The surface that this nanobody covered on its target, a DsrE family protein from Acidithiobacillus, was made of helices and neighboring loops, with leucine and tryptophan side chains lying among charged and polar ones. All structures and outcomes here were computed, so each gain or loss describes how a model judged the interface, with nothing measured.

Target sequence: MHWTILIKSHPDAHGNPVLQGLRVAAAACADGVEISLFLAEEAALLALHTEALSERQRVHHDLMAEIQELGVAIHVIGFEWLQEAKGQTLRPGIQIASMKTLVRQMKLSDQVITL

Starting nanobody: QVQLVESGGGLVQAGGSLRLSCAASGNLGKVAIVGWYRQTPGSQRELVATILRSGGEFAGNTNYVDSVKGRFTISGDNAKNTVYLQMSSLKPEDTAVYYCNLIKLDLAGFSSTEYWGQGTQVTVSS

The predicted pose of the binder on its target:
Amino acid sequence: MHWTILIKSHPDAHGNPVLQGLRVAAAACADGVEISLFLAEEAALLALHTEALSERQRVHHDLMAEIQELGVAIHVIGFEWLQEAKGQTLRPGIQIASMKTLVRQMKLSDQVITL
Amino acid sequence: QVQLVESGGGLVQAGGSLRLSCAASGNLGKVAIVGWYRQTPGSQRELVATILRSGGEFAGNTNYVDSVKGRFTISGDNAKNTVYLQMSSLKPEDTAVYYCNLIKLDLAGFSSTEYWGQGTQVTVSS
Repeated sequence: MHWTILIKSHPDAHGNPVLQGLRVAAAACADGVEISLFLAEEAALLALHTEALSERQRVHHDLMAEIQELGVAIHVIGFEWLQEAKGQTLRPGIQIASMKTLVRQMKLSDQVITL
Repeated sequence: QVQLVESGGGLVQAGGSLRLSCAASGNLGKVAIVGWYRQTPGSQRELVATILRSGGEFAGNTNYVDSVKGRFTISGDNAKNTVYLQMSSLKPEDTAVYYCNLIKLDLAGFSSTEYWGQGTQVTVSS
């Protein structure tokens, strides 16, 4: 069973949809579901190589690291454009992906969750 | 439109310190990258340091060129929309015109608009 989880929300968005998406990924992975996790739009900010500044952002980064240790690939869409926007570097272990890759993964998935 | 006004440049002896300021005004957008570049005659502008501005705040996502790491610190004042470059342990090779740069980002639209200040001279004497 394979799920695609697409997170687009800003890390500081009301209701903390980033956290909810990461929690679903961790729980589903623990139940033996194969997860493809994609960060896009404002959630692409999570792919930046830097220290988290807020407690919320720290929790996000800790969960991302945990999910990566479980073998889940975390992808970012549009990071080449953000990287070209002056000196931004990719957080280790995150893979740059295209919209075409996202669509391919969605077609292969039993569930697609967008947050 | 965005306007950037630099200040704080000048002449300083090697080993000394300076703080550059960049006051930003206008519509800065939801997400911007603000930073400092420097240029010597005959060279292209070199990135020095950047800081991310998101949600109206300087988020502390900072980057530095290797040659200034540990000596320079970029920071922001949210209330004043001002970015600072604290330069310490200055060397003659830090002599340059320093430019403030702001890139206003539309992450969903994959587009950006770039703004530059007029520059401020930093001269480090040996």

Numbering is sequential along each chain and follows no antibody scheme. In the starting model, the binder's CDR3 laid L105, L107 and F110 against target W81, while binder V31, L52 and L107 gathered around target L45. Binder K30 and E114 formed salt bridges with target E42 and K86, respectively. Each design was made from the best one so far, called the parent, and compared with it.

I33E+D106L+F110Q scored far below the starting design. Binder I33 in CDR1 had rested on target Q88, while in CDR3, D106 had grazed target W81 and F110 had covered G78 and W81. The variant had no reliable pose. Making two hydrophobic contacts polar was a plausible cause, though no single substitution could be blamed.

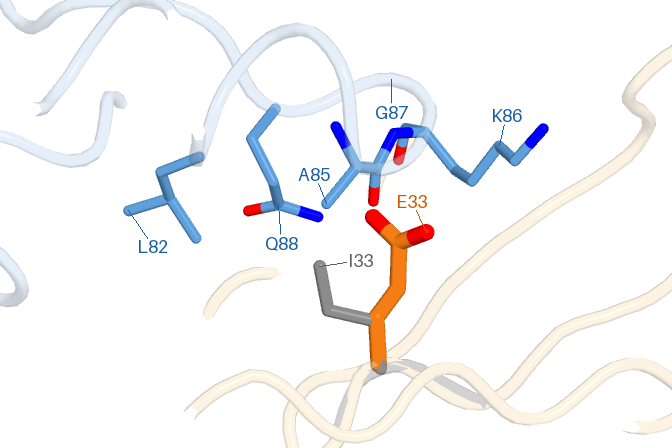
I33E, laid onto the parent's pose, with the old side chain gray, the new one orange, and target L82, A85, K86, G87 and Q88 blue. The close-ups each come from a single predicted structure, whose polar contacts are dashed; the text follows the consensus of the predictions, so the two can differ.

The calculation disfavored S54L+L105V. In the parent, CDR2 residue S54 hydrogen-bonded to target H10, and CDR3 residue L105 leaned on target W81. Leucine has no hydroxyl and valine has a shorter reach, so either could have mattered, but the variant was placed too uncertainly to tell.

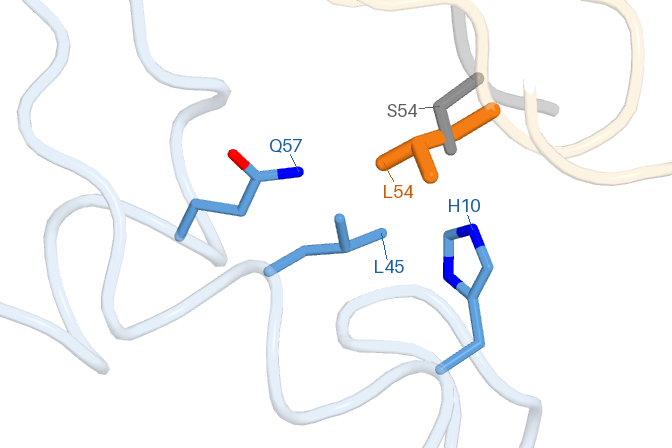
Binder substitution S54L beside target H10, L45 and Q57.

K30R+A108R+F110M was favored and became the parent. In CDR1, R30 preserved the salt bridge to target E42. In CDR3, R108 kept alanine's contact with target E41 and added a salt bridge, while M110 stayed on target W81 but gave up G78. Binder I103 also lost its packing against target K86. Pairing a positive charge with E41 seemed the likeliest benefit, although this design alone could not separate the substitutions.

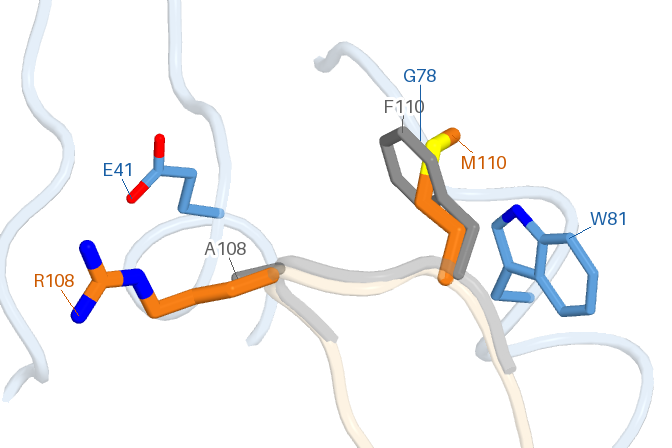
F110M and A108R on the binder, with target E41, G78 and W81.

S54H+L107H was expected to hurt binding badly. Binder S54 had supplied the hydrogen bond to target H10, and L107 had sat among target E41, E42, L45 and L82. No dependable pose emerged. A polar ring probably suited the leucine's site poorly, and losing the serine may have added to the cost.

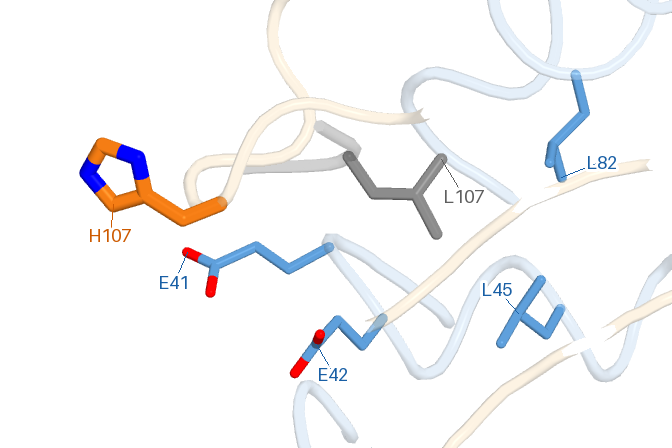
L107H overlaid on the parent's pose, among target E41, E42, L45 and L82.

I33A+I103F+L107I fell far below the parent. Binder I33 had contacted target A85 and Q88, I103 had also met A85, and L107 had occupied its site beside target L45. The model could not settle the variant in place. All the new side chains were hydrophobic, which suggested that size and branching mattered as well as greasiness.

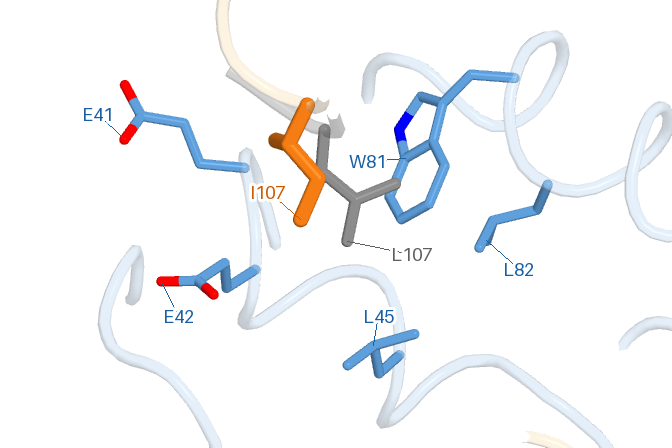
The binder's L107I, surrounded by target E41, E42, L45, W81 and L82.

L52Y+G55Q, both in CDR2, scored about level with the parent and was not kept. Where L52 had touched target L45, Y52 lay against target L48, T50, L53 and Q88 and hydrogen-bonded to Q88. Q55 pressed on target H10, which glycine had only brushed. The pose shifted, with contacts gained elsewhere but others lost, including packing on target A85 and binder T50's hydrogen bond to Q88. These trades apparently cancelled out.

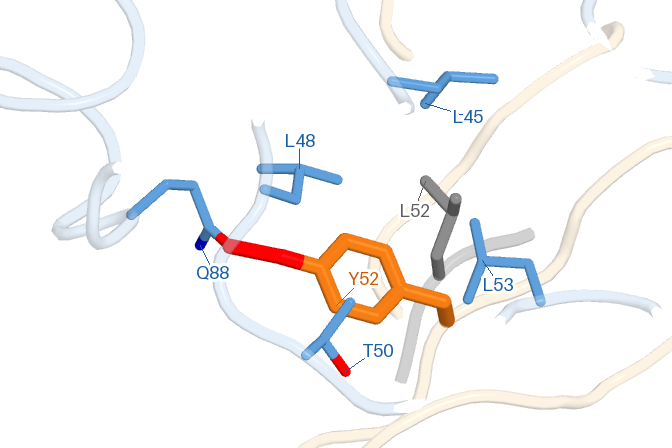
L52Y in CDR2, shown with target L45, L48, T50, L53 and Q88.

L105N+S111L was strongly disfavored. In the parent these CDR3 residues only skimmed the target, L105 at W81 and L82, and S111 at W81. The variant gave no trustworthy pose, and such light contacts did not explain so large a drop. An effect on the loop's own shape was possible.

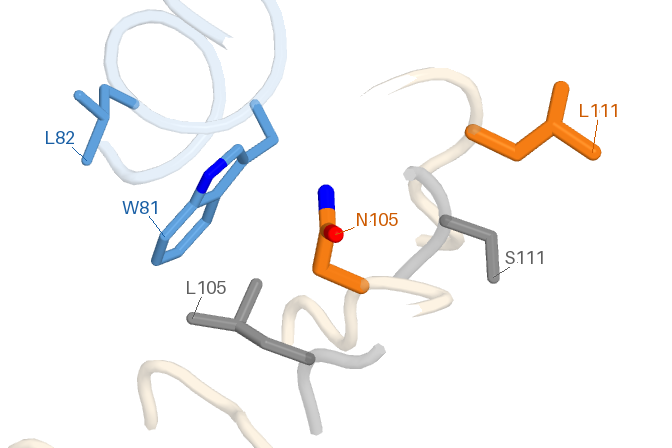
Binder substitutions L105N and S111L near target W81 and L82.

R30K+L105N+S112Q also scored far lower. Binder R30 had paired with target E42, L105 had grazed W81 and L82, and S112 in CDR3 had hydrogen-bonded to target E84. The new contacts could not be assigned with confidence. Lysine had already made the E42 bridge in the starting design, so suspicion fell more on S112Q and on L105N, shared with the previous design but never tested alone.

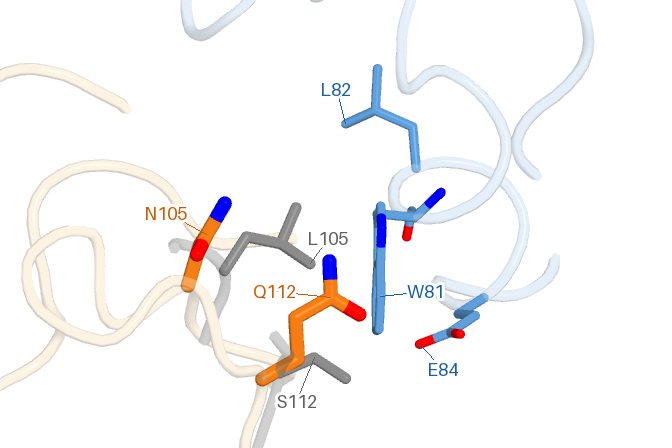
S112Q and L105N superimposed on the parent's pose, with target W81, L82 and E84.

G55Y+I103Y made little difference to the calculation, and the parent stayed. Y55 in CDR2 reached target H10 and D12, where glycine had hardly met H10. Y103 in CDR3 added target K86 to the existing A85 contact. However, binder T50 lost its hydrogen bond to target Q88 and binder L107 left target L82, so the larger rings may have displaced as much as they added.

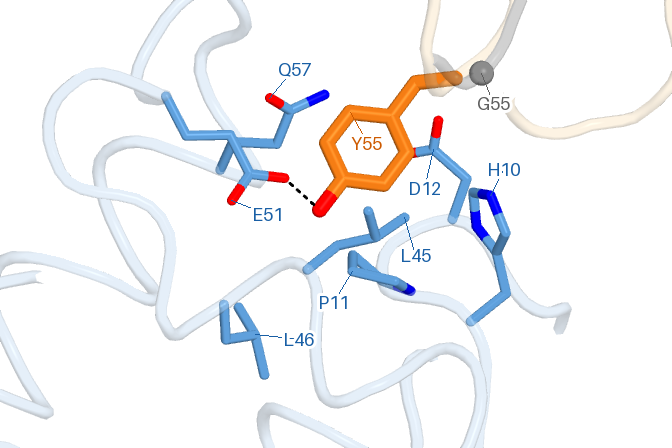
G55Y, with the parent laid onto the new pose, near target residues including H10, P11 and D12.

R30Y+L107F was expected to hurt. It removed the charge that binder R30 had offered target E42 and enlarged binder L107, which had fitted against target E41, E42, L45 and L82. With the pose uncertain, both lost charge pairing and crowding remained possible explanations.

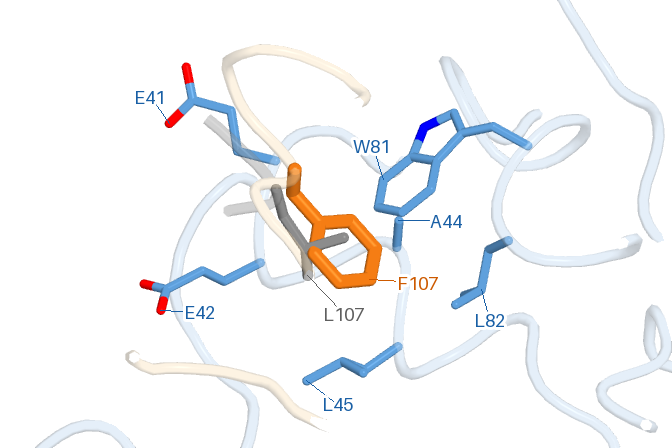
L107F in CDR3, with target E41, E42, A44, L45, W81 and L82.

R30Y+I33V+A59I scored below the parent. Binder Y30 lay against target H10 and E42 but could not replace arginine's salt bridge. The shorter V33 kept target A85 and lost Q88, as did binder T50 its hydrogen bond to that glutamine. In CDR2, I59 only brushed target A52 and Q57, much as alanine had brushed Q57. Both designs containing R30Y were disfavored, consistent with a preference for positive charge opposite E42.

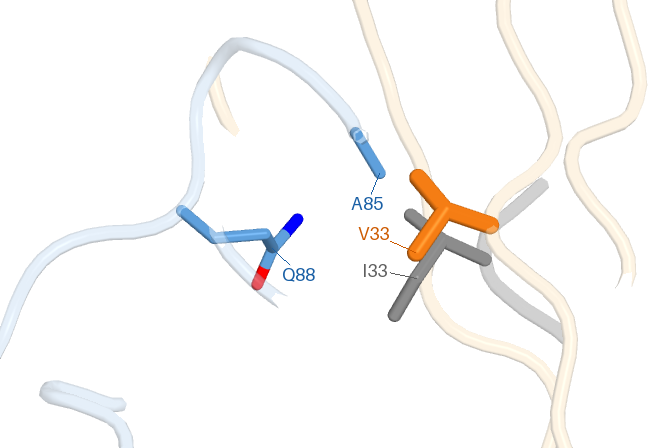
Binder substitution I33V next to target A85 and Q88.

The calculation favored A59M+K104L, which was carried forward. M59 in CDR2 packed against target Q57, which alanine had scarcely reached, while CDR3 position 104 had no consistent target contact before or after. Binder E57 gained a salt bridge to target R56, L52 gained target L48, and I33 gained target K86, though I33 and I103 both left target A85. The long, flexible methionine may have helped seat CDR2, but an indirect contribution from L104 could not be excluded.

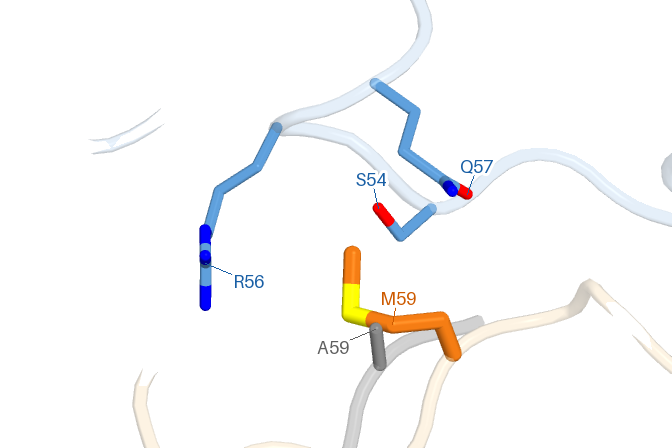
A59M on the binder, facing target S54, R56 and Q57.

R108N, on its own, scored far below this new parent. Asparagine still touched target E41 from CDR3, but the salt bridge was gone, along with the recent contacts of binder I33, L52 and E57 with target K86, L48 and R56. This isolated the value of arginine at 108, most likely its charge and reach.

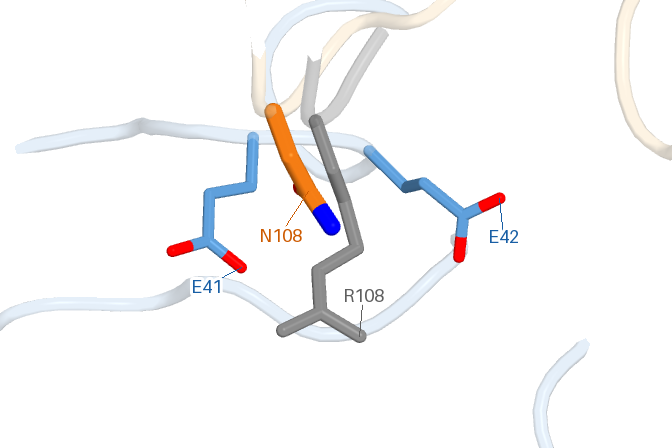
The binder's R108N beside target E41 and E42.

T50G+E57R, both in CDR2, was heavily disfavored. Glycine lost the hydrogen bond from binder T50 to target Q88. Binder E57 had paired with target R56, whereas R57 merely grazed target S54 and Q57. Framework residues G60 and N61 lost hydrogen bonds to target E51 and Q57, and binder L52 left target L48. Repulsion between like charges and a looser backbone could each have unsettled this stretch.

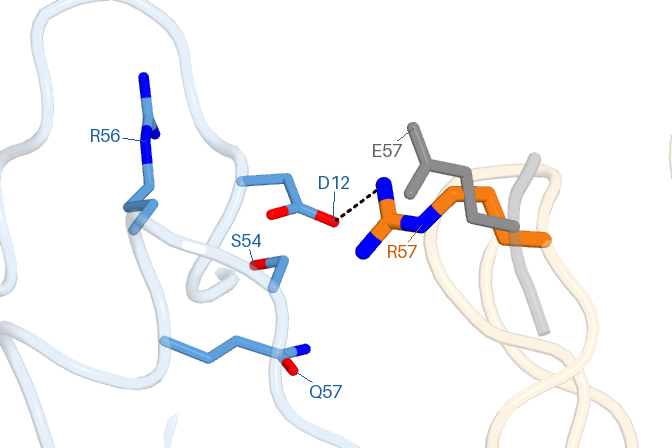
E57R in CDR2, shown with target D12, S54, R56 and Q57.

V34M+D106N+L107F came out below the parent. Position 34 in CDR1 made no lasting target contact either way, and N106 skimmed target W81 as aspartate had. F107 retained leucine's contacts with target E42, L45, W81 and L82 and added E41, but binder R108 lost both its packing and its salt bridge there. The ring may have crowded out the arginine, which would also fit the earlier design containing L107F.

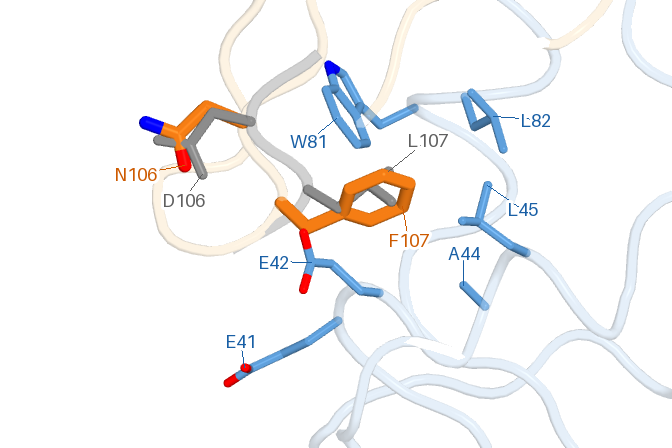
Binder substitutions L107F and D106N, with target E41, E42, A44, L45, W81 and L82.

I103A was expected to help binding and became the parent. In CDR3, I103 had by now come to rest on target K86, which alanine hardly touched. Binder E114 gained a salt bridge to that lysine, while L105 lost packing on K86 and L107 on target W81. The smaller side chain probably made room for the charges to pair. The starting design had formed this bridge with I103 present, so the benefit may have depended on earlier substitutions.

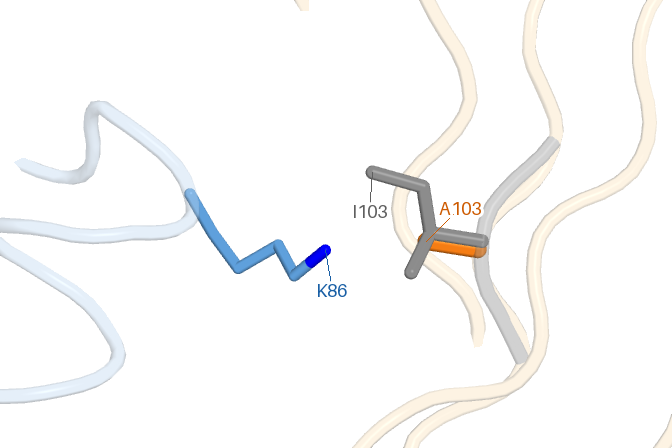
I103A on the binder, next to target K86.

The calculation strongly disfavored G55L+R108Y. L55 in CDR2 settled on target H10, where glycine had lightly met H10, D12 and R56. Y108 kept contact with target E41 but had no salt bridge. Binder N63 and A103 gained contacts with target G87 and K86, while binder R30, L52 and M59 lost theirs with H10, L48 and Q57. Given the R108N result, the missing charge was the likelier cause.

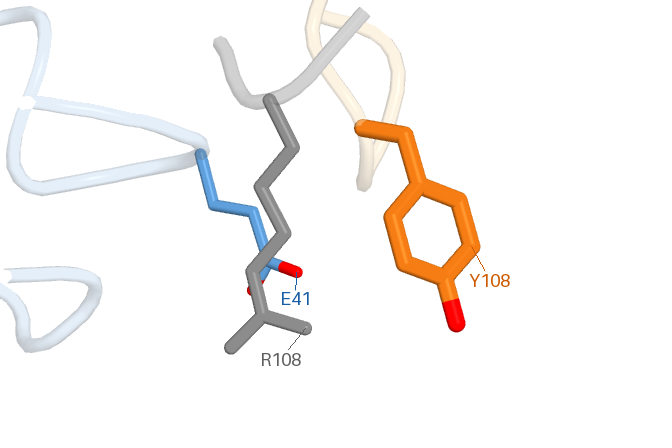
R108Y and target E41, with the parent laid onto the new pose.

V31L scored far below the parent. Either side chain at this CDR1 position packed against target L45, but with leucine, neighboring R30 lost target H10 and its salt bridge to E42, and binder L52 lost target L48. New packing of binder A103 on target K86 and L107 on W81 did not compensate. One extra carbon and a different branch point seemed enough to push the neighbors out of place.

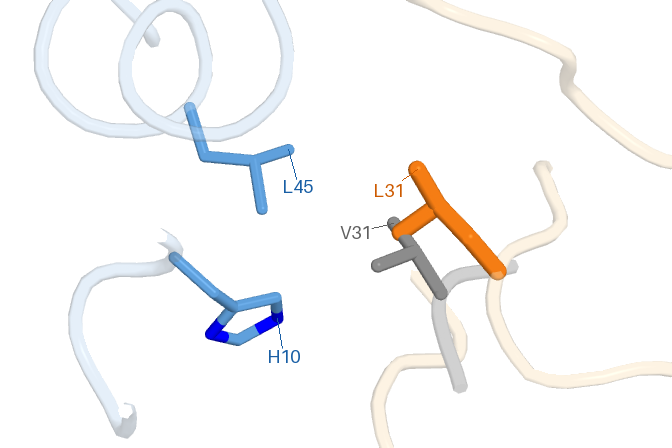
V31L in CDR1, with target H10 and L45.

The best design overall carried K30R+A59M+I103A+K104L+A108R+F110M. It scored far above the start, and its interface was predicted with confidence.

Final nanobody: QVQLVESGGGLVQAGGSLRLSCAASGNLGRVAIVGWYRQTPGSQRELVATILRSGGEFMGNTNYVDSVKGRFTISGDNAKNTVYLQMSSLKPEDTAVYYCNLALLDLRGMSSTEYWGQGTQVTVSS

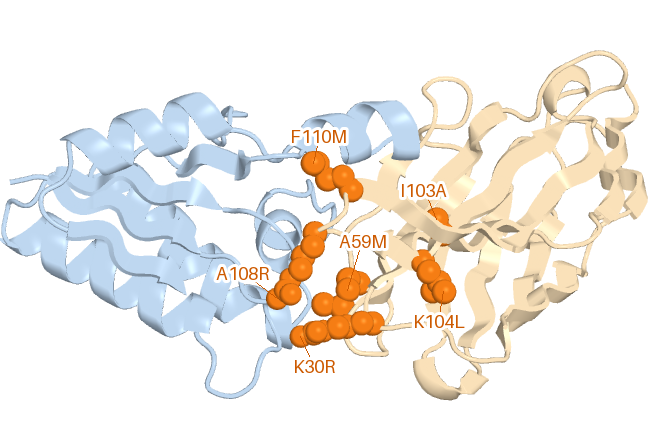
The whole final complex, with the target pale blue, the binder pale orange, and side chains that differ from the start as orange spheres.

The predictions favored a binder that matched the target's charges around a closely fitted hydrophobic center. Target E41 and E42 were best met by positive side chains at binder 108 and 30, with the clearest evidence for R108. Target R56 and K86 were paired with the binder's acidic E57 and E114, the latter apparently helped by a small residue at 103. In the center, the preferred design placed aliphatic V31, L52 and L107 on target L45, and L105 and M110 on target W81. Around these, binder M59 reached target Q57, the small hydroxyl residues T50 and S54 hydrogen-bonded to target Q88 and H10, and framework G60, N61 and N63 bonded to the target's loops.

The calculations argued most directly against removing the charge at binder 108 or enlarging V31 to leucine. With less certainty, because the substitutions came in groups, they also disfavored replacing L107 or S54, shrinking I33 or L105 or making them polar, and losing the charge pairs at 30 and 57. Extra bulk at 52, 55 and 103 brought no predicted gain, and added packing was generally a poor trade when it cost a salt bridge.